# Designing an antibody Fv against a DUF2442 protein

The target is a bacterial DUF2442 domain-containing protein, or possibly one domain of it. Its site has two parts. One consists of strand residues I28, D29, F30, I36, R38, R44 and L46, with T31 and D32 in a loop. The other is a short helix, A60 to S64, flanked by S59, R65 and Y66.

Target sequence: MSSRKSTPRTSSSAGTNTFTAEPRAAGIDFTDDTLILRLADGRRLLVPLDWLPRLKNASASDRSRYELIDGGEEIRWPTLDEDLSVPGLLGLPD

Starting Fv: VH: QVQLVQSGAEVKKPGSSVKVSCKASGGSFNFLDLNLSWVRQAPGQGLEWMGGIIPIVDATNYAQKFQGRVTITADESTSTAYMELSSLRSEDTAVYYCARTTVFGSLDVWGQGTTVTVSS VL: DIQMTQSPSSVSTSVGDRVTITCRASQDVDRLVAWYQQKPGKAPKLLIYDADSLESGVPSRFSGSGSGTDFTLTISTLQPEDFATYYCQQGEKRPWTFGGGTKVDIK

This is the structural model for those sequences.
């Protein structure tokens, strides 16, 4: 990577930055209106539950029962029949 | 792994306030990811959840019993959470614990406890 | 608030005995029940979360079961270090609430 000799300080266009690995979830939390997604690379994504009606209307028990699929590239809630693509939440392909 | 170390014992008069600290240390962690609860235990009694904080969004939740008397805060720069209880009464005499909160609502790491004695 | 009714309040027992502690929630808490051990002068220690999931480092003689409103902690073969007070706790609906405790004493 010669053009960024240095310092891969990313610029951040989707599909063009030097972070080529699929982003992965490392864990999640909730507030009353927000899904807090912790990414394996240290980023945190706050997703409004209004975007996610099945999670917004779910019990704490159902929200807590999630699985990280494909190393965290997908998050599945089996009891809610809900799947989230982590790249999709970031506006990336797949 | 993560340890929670609380401030020392306090003796207080009725009507005053107490502020208990809970410092997170050890292991590799981001303090903002550390969700915390405060739980108290009066002498010879069981456990009572008072409230909690989600520091990354500065969201707090308090048990209705303590609403208006308790304030829970967090200071990222010192990796320390605080619980302040005001208008103290003798029935507030207890050991106060901070604990890490999981997504299951369980408390998997506990501070050593802070004894607060309220007496006239 | 959801009441957690724990029984018995105490039990006198011997090393090697099987100990069963029950907890009943006043409302459905699904599987969000935790169990704690507390020794005098010490903070509680998490044993079981999500009804039956064993916390890391906790001996396998501890097990939990139940869903809905009825939950059980079992110590299959009591060891000397297991004499303590045990609490259940629901995590479904804030305020999170605890059972009244069960003191397990040496006979």
């Amino acid at each position: 990577m010669s053009s960024r000799k240095s310092t891969p300080r990313t610029s951040s266009s989707a599909g063009t930055n030097t972070f080529t690995a699929e982003p992965r979830a490392a864990g999640i939390d909730f507030t009353d209106d927000t899904l807090i997604l912790r990414l394996a690379d240290g980023r945190r994504l706050l997703v409004p539950l209004d975007w996610l009606p099945r999670l917004k209307n779910a019990s704490a028990s159902d929200r807590s029962r999630y699985e990280l699929i494909d190393g965290g590239e997908e998050i599945r809630w089996p009891t809610l029949d809900e799947d989230l693509s982590v790249p999709g939440l970031l506006g990336l392909p797949d | 792994q993560v340890q929670l170390v609380q401030s020392g014992a306090e003796v207080k008069k009725p009507g005053s306030s107490v502020k208990v600290s809970c410092k997170a240390s050890g292991g590799s962690f981001n303090f903002l990811d550390l969700n915390l609860s405060w739980v108290r235990q009066a002498p010879g009694q069981g456990l009572e959840w008072m409230g909690g904080i989600i520091p990354i969004v500065d969201a707090t939740n308090y048990a209705q019993k303590f609403q208006g008397r308790v304030t829970i805060t967090a200071d990222e720069s010192t990796s320390t959470a605080y619980m302040e209880l005001s208008s103290l009464r003798s029935e507030d005499t207890a050991v106060y614990y901070c604990a890490r909160t999981t997504v299951f609502g369980s408390l998997d790491v506990w501070g050593q406890g802070t004894t607060v004695t309220v007496s006239s | 608030d959801i009441q957690m009714t724990q029984s018995p309040s105490s039990v006198s027992t011997s090393v090697g005995d099987r100990v069963t502690i029950t907890c009943r929630a006043s409302q459905d808490v699904d599987r969000l029940v935790a169990w704690y051990q507390q020794k005098p002068g010490k903070a509680p220690k998490l044993l079981i979360y999500d009804a039956d999931s064993l916390e890391s480092g906790v001996p396998s003689r501890f097990s939990g079961s139940g869903s809905g409103t009825d939950f059980t902690l079992t110590i299959s073969t009591l060891q000397p270090e297991d004499f303590a007070t045990y609490y259940c706790q629901q995590g479904e609906k804030r305020p999170w609430t605890f059972g009244g405790g069960t003191k397990v004493d040496i006979k």

Heavy- and light-chain residues carry the prefixes H: and L:, while target residues have none. Numbering is sequential along each chain. All structures and binding effects here are computed, not measured.

## Contacts around the helix

The first mutant is L:L32K/L:E92V. L:L32 rests against A60 and S61, and L:E92 hydrogen-bonds to the S61 backbone. Together the mutations yield a far looser predicted binder than the starting design, with no reliable docking geometry. A charge in a nonpolar contact and a lost hydrogen bond are both plausible causes.

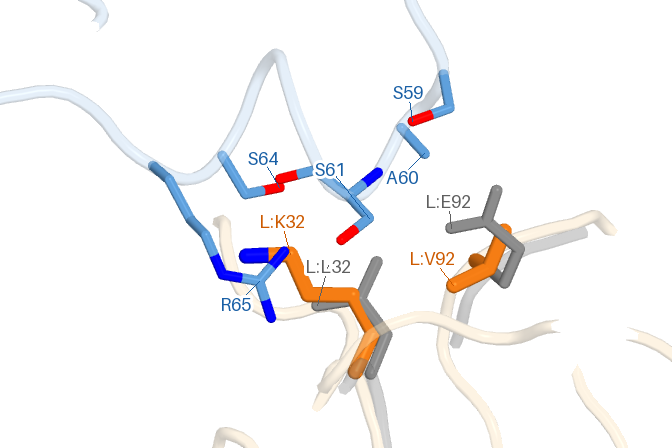
L:L32K/L:E92V is overlaid on the earlier pose near A60 and S61, with old side chains gray, new ones orange and target residues blue. Only one of the repeated predictions is pictured each time, with dashes for its possible hydrogen bonds; some don't hold up in repeat predictions, and the text doesn't count them.

H:V103Y/L:E92Y replaces the same glutamate and a CDR-H3 valine that touches S64 and bonds to it through the backbone. This variant is predicted to perform far worse than the running best. Its placement is uncertain, and either ring might crowd the helix.

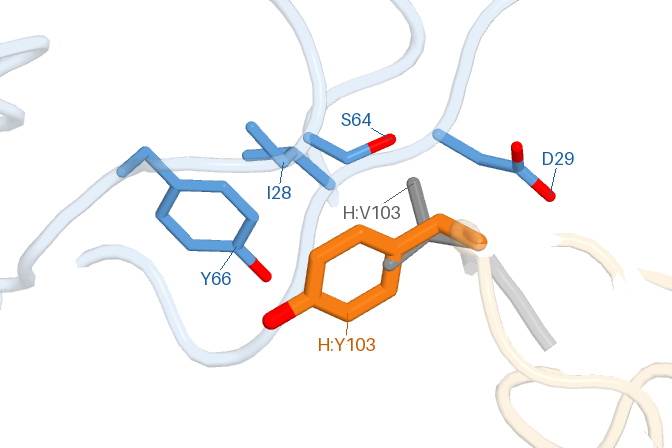
H:V103Y is shown with I28, D29, S64 and Y66.

H:V57T/L:D30L alters the valine lying against L46 and an aspartate that touches S61 near the like-charged D62. The modelled grip is much looser than before. No dependable pose emerges, so any benefit from relieving charge repulsion cannot be separated from the costs of the pair.

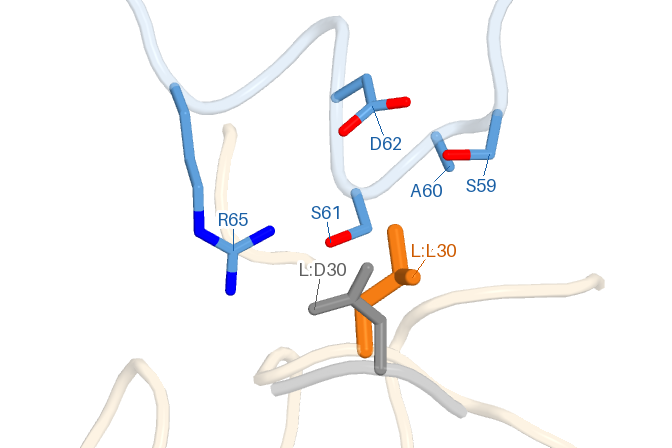
L:D30L is overlaid on the earlier pose beside S61, D62 and R65.

H:F104L removes a ring that packs against S64. If it is made, the binder is expected to bind worse. Leucine only grazes S64, and neighboring H:V103 loses its packing there too, suggesting that a large side chain helps seat this loop.

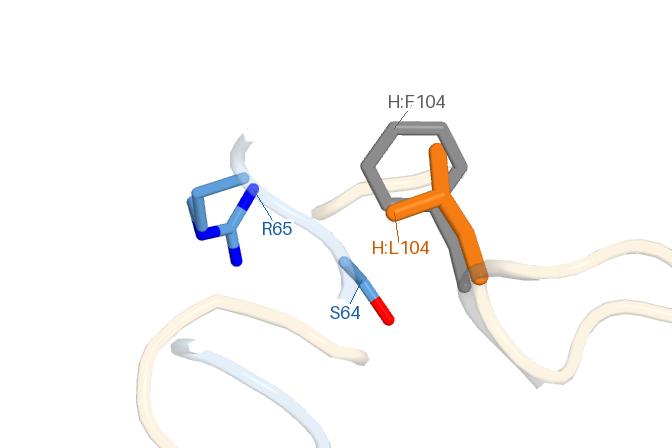
H:F104L is shown with S64 and R65.

L:R31F replaces an arginine that lies against R65 despite their shared positive charge. It yields a looser predicted binder, without a well-defined pose. Removing the repulsion is apparently not enough; perhaps this position needs some polar character.

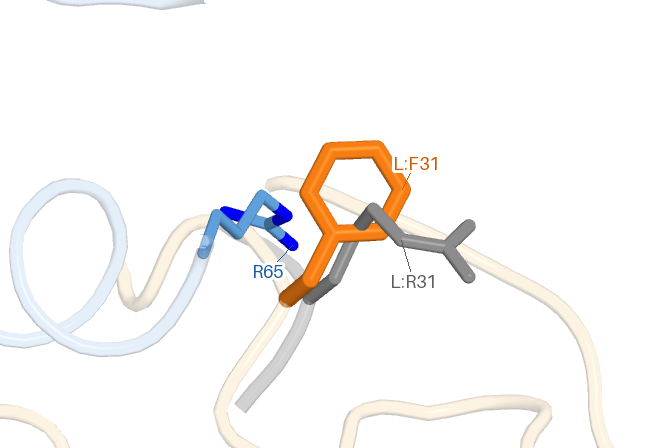
L:R31F is shown beside R65.

## The strands and the heavy-chain loops

H:D33G/L:R94F changes two charged residues: H:D33 touches R38 and forms a salt bridge with R44, while L:R94 pairs with D32. The variant performs far worse than the running best in the prediction and cannot be docked with confidence. Losing both ion pairs is a likely reason, though their shares are unknown.

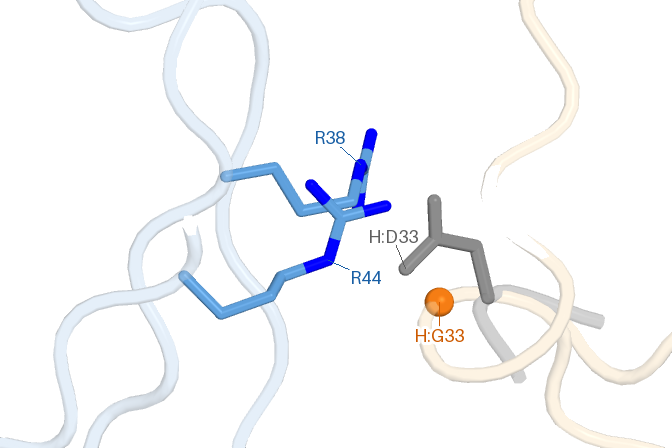
H:D33G is shown with R38 and R44.

H:F104W enlarges the ring on S64. The computed grip is essentially no tighter or looser than before. Tryptophan keeps the contact that leucine largely lost, consistent with a preference for a large aromatic face. The starting design remains the running best.

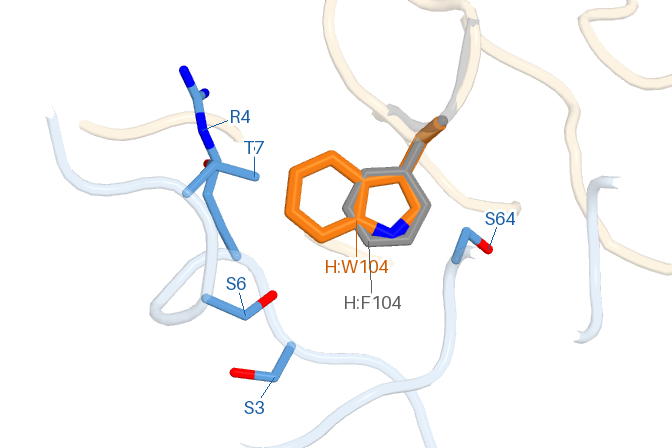
H:F104W is shown near S64, S3, R4, S6 and T7, with the old binder overlaid on the new pose.

H:I54F/H:V103N changes an isoleucine that only brushes F30, T31 and I36, along with the valine on S64. With both mutations, the binder is expected to bind better. H:F54 packs against F30 and T31, while H:N103 lies against D29 and hydrogen-bonds to it and to the I28 backbone. Fuller packing, new polar bonds or both could be responsible. This mutant becomes the running best.

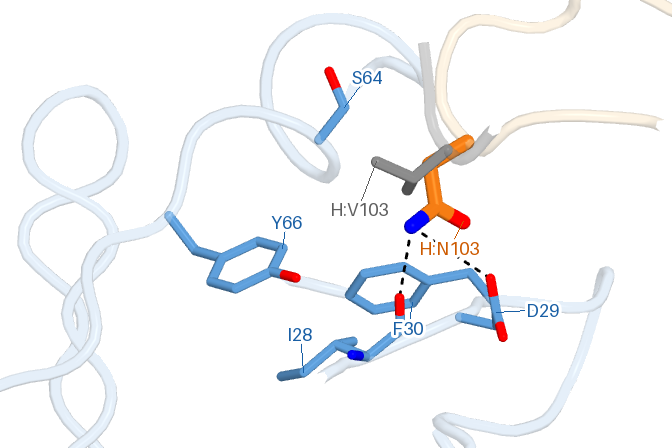
H:V103N is shown with I28, D29, F30, S64 and Y66.

H:V57W/H:F104H alters the contacts with L46 and S64. The pair yields a far looser predicted binder with no settled orientation. Tryptophan may be too bulky beside L46, or histidine too small and polar to stand in for phenylalanine.

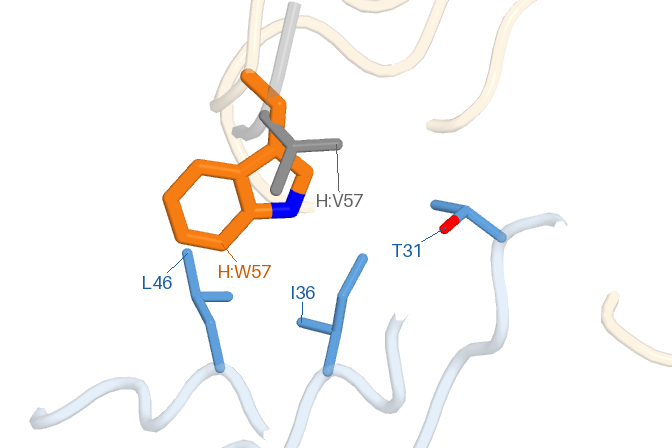
H:V57W is overlaid on the earlier pose near T31, I36 and L46.

H:F54L/L:R31V removes the ring on F30 and T31 and the arginine alongside R65. This variant is computed to perform far worse than the running best. Both side chains shrink, but without a trustworthy pose the loss cannot be traced to either.

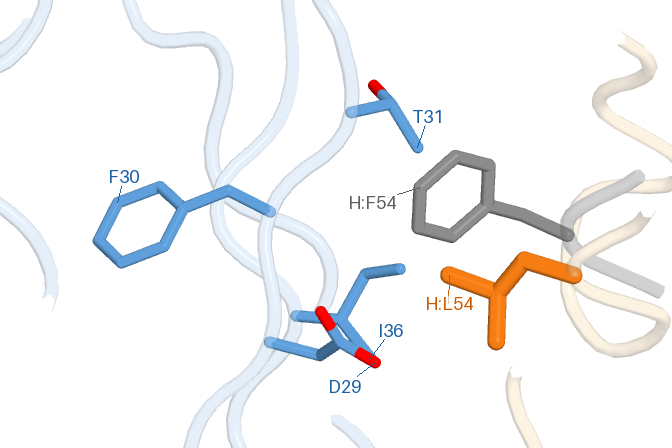
H:F54L is shown with D29, F30, T31 and I36.

H:D33Q changes only the aspartate that meets R38 and R44. The predicted grip is much looser than before, and the docking becomes unreliable. Glutamine can hydrogen-bond but is longer and neutral, so the result suggests that these arginines call for a compact, negatively charged partner.

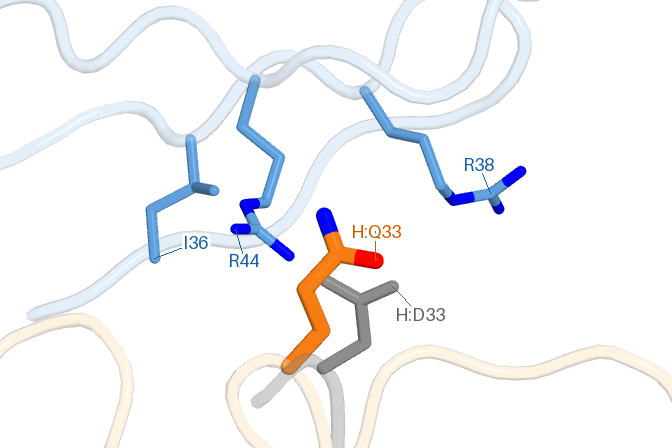
H:D33Q is shown with I36, R38 and R44.

## Across both parts of the site

H:F54L/L:D30Y again replaces the ring on F30 and T31, now with the aspartate that touches S61, sits near D62 and, in the running best, pairs with R65. The binder is expected to bind about equally well. H:L54 shifts to I36, and L:Y30 packs against S59 and S61. H:V57 gains contact with I36 and L:E92 with A60, while H:N103 loses its packing on D29.

Gains and losses may cancel, and the pair is not kept. Since leucine is tolerated here, suspicion for the H:F54L/L:R31V result falls more on L:R31V.

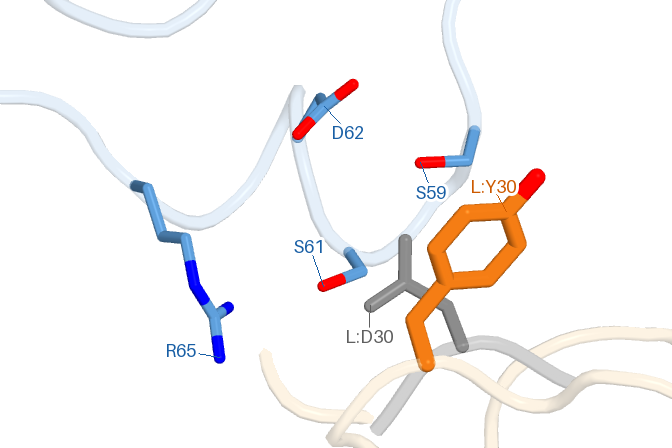
L:D30Y is shown with S59, S61, D62 and R65.

H:N103I/L:D50L replaces the asparagine bonded to I28 and D29 and an aspartate salt-bridged to R65. It yields a looser predicted binder. H:I103 packs against I28, F30, S64 and Y66, but L:L50 finds no lasting partner and L:R31 loses its packing on R65. The added nonpolar contact seems not to repay the combined losses.

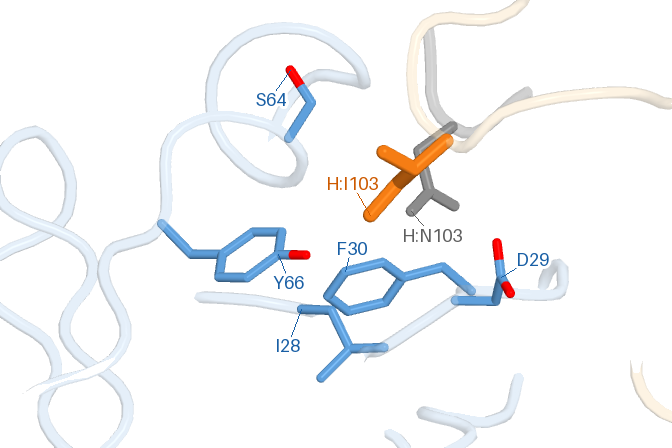
H:N103I is shown with I28, D29, F30, S64 and Y66.

H:I56R changes an isoleucine nestled against I36 and R44. The variant is predicted to perform far worse than the running best, and no convincing complex forms in the model. Arginine probably disrupts nonpolar packing while bringing a positive charge next to R44.

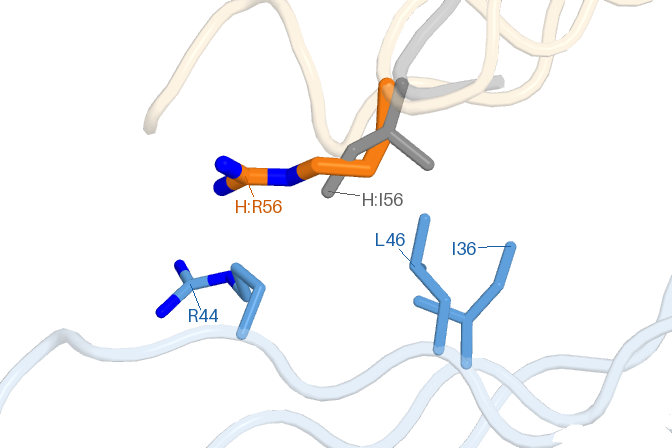
H:I56R is overlaid on the earlier pose near I36, R44 and L46.

H:F54W/L:L32F enlarges the side chains that meet F30 and T31 on one side and A60 and S61 on the other. The modelled grip is far looser than before. The pose is unresolved, and crowding at either position is plausible.

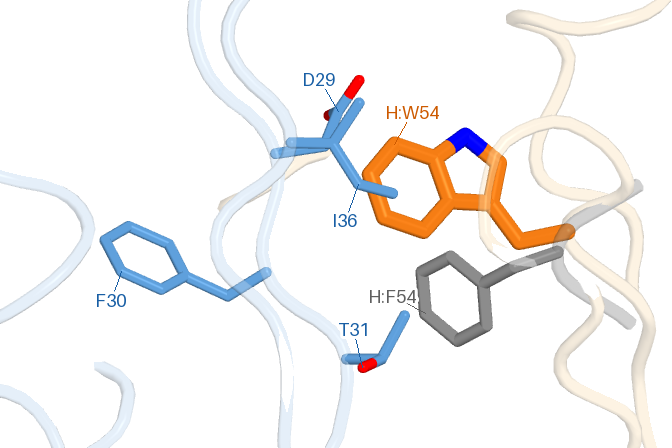
H:F54W is overlaid on the earlier pose near D29, F30, T31 and I36.

## CDR-L2 and the F30 and R65 contacts

L:S53R replaces a CDR-L2 serine that has no steady contact with the target. If it is made, the binder is expected to bind better. The arginine has no steady partner either, and H:N103 loses its I28 hydrogen bond and its packing on D29, so the contacts do not explain the gain. The mutation joins the running best.

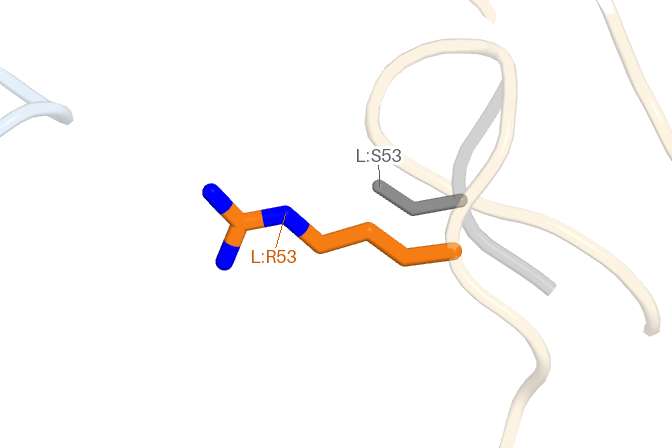
L:S53R is shown with no target residue close enough to be drawn.

H:F54Y/L:R31Y changes the ring on F30 and T31 and the arginine against R65. The pair yields a tighter predicted binder and is kept. H:Y54 retains its packing and adds a hydrogen bond to the F30 backbone. L:Y31 lies against R65 without charge repulsion and hydrogen-bonds to S64, which phenylalanine's side chain cannot do.

Elsewhere, H:N103 regains its I28 bond and H:F104 reaches R63, while H:D33 loses contact with R38 and L:D50 its salt bridge with R65. Both hydroxyls may help, but neither mutation is tested alone.

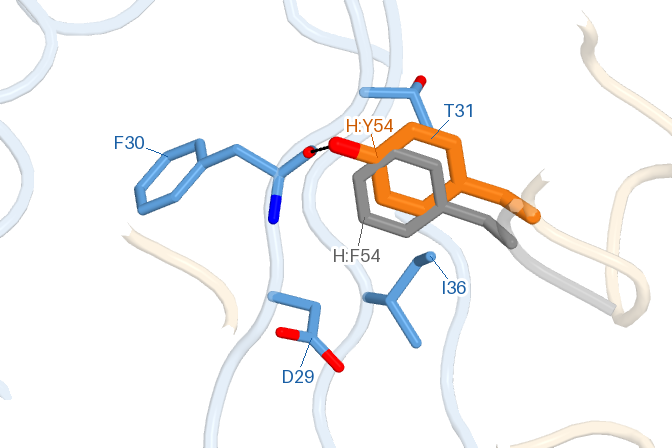
H:F54Y is shown with D29, F30, T31 and I36.

## The complete interface

The best design overall carries H:I54Y/H:V103N/L:R31Y/L:S53R. It is predicted to bind far better than the starting Fv, with moderate confidence in the modelled interface.

Final Fv: VH: QVQLVQSGAEVKKPGSSVKVSCKASGGSFNFLDLNLSWVRQAPGQGLEWMGGIYPIVDATNYAQKFQGRVTITADESTSTAYMELSSLRSEDTAVYYCARTTNFGSLDVWGQGTTVTVSS VL: DIQMTQSPSSVSTSVGDRVTITCRASQDVDYLVAWYQQKPGKAPKLLIYDADRLESGVPSRFSGSGSGTDFTLTISTLQPEDFATYYCQQGEKRPWTFGGGTKVDIK

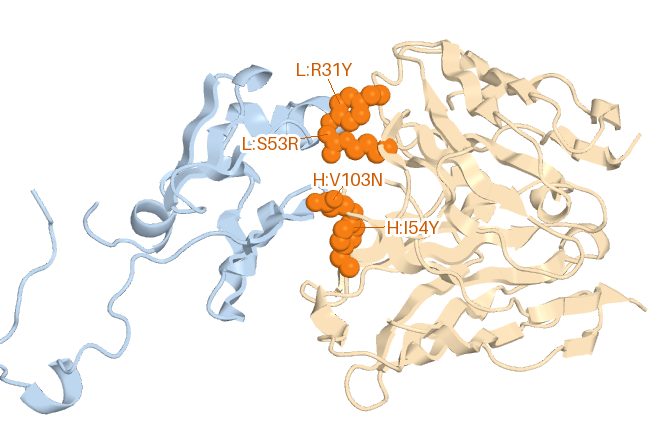
The final complex is shown with the target pale blue, the binder pale orange and side chains that differ from the start as orange spheres.

On the strands, the predictions favor aspartate at H:33 opposite R44 and nonpolar isoleucine at H:56 against I36 and R44. Single mutations to glutamine and arginine, respectively, are very costly. The favored design also has tyrosine at H:54 on F30 and T31, and asparagine at H:103 beside I28 and D29, each bonding to the target backbone, though both arrive in double mutants. It retains H:V57 on L46, H:N35 bonded to D29 and L:R94 paired with D32.

At the helix, the predictions favor a large aromatic at H:104 against S64 and, at L:31, a tyrosine that can both pack on R65 and bond to S64. L:L32 and L:E92 hold the A60 and S61 end. Every mutant altering them fares far worse, though each carries a second mutation. Arginine at L:53 is favored for reasons that remain unclear.

The changes to avoid, by these predictions, are neutralizing H:33, putting positive charge at H:56, shrinking H:104 and making L:31 purely nonpolar. Added bulk at H:57 or L:32 also deserves caution.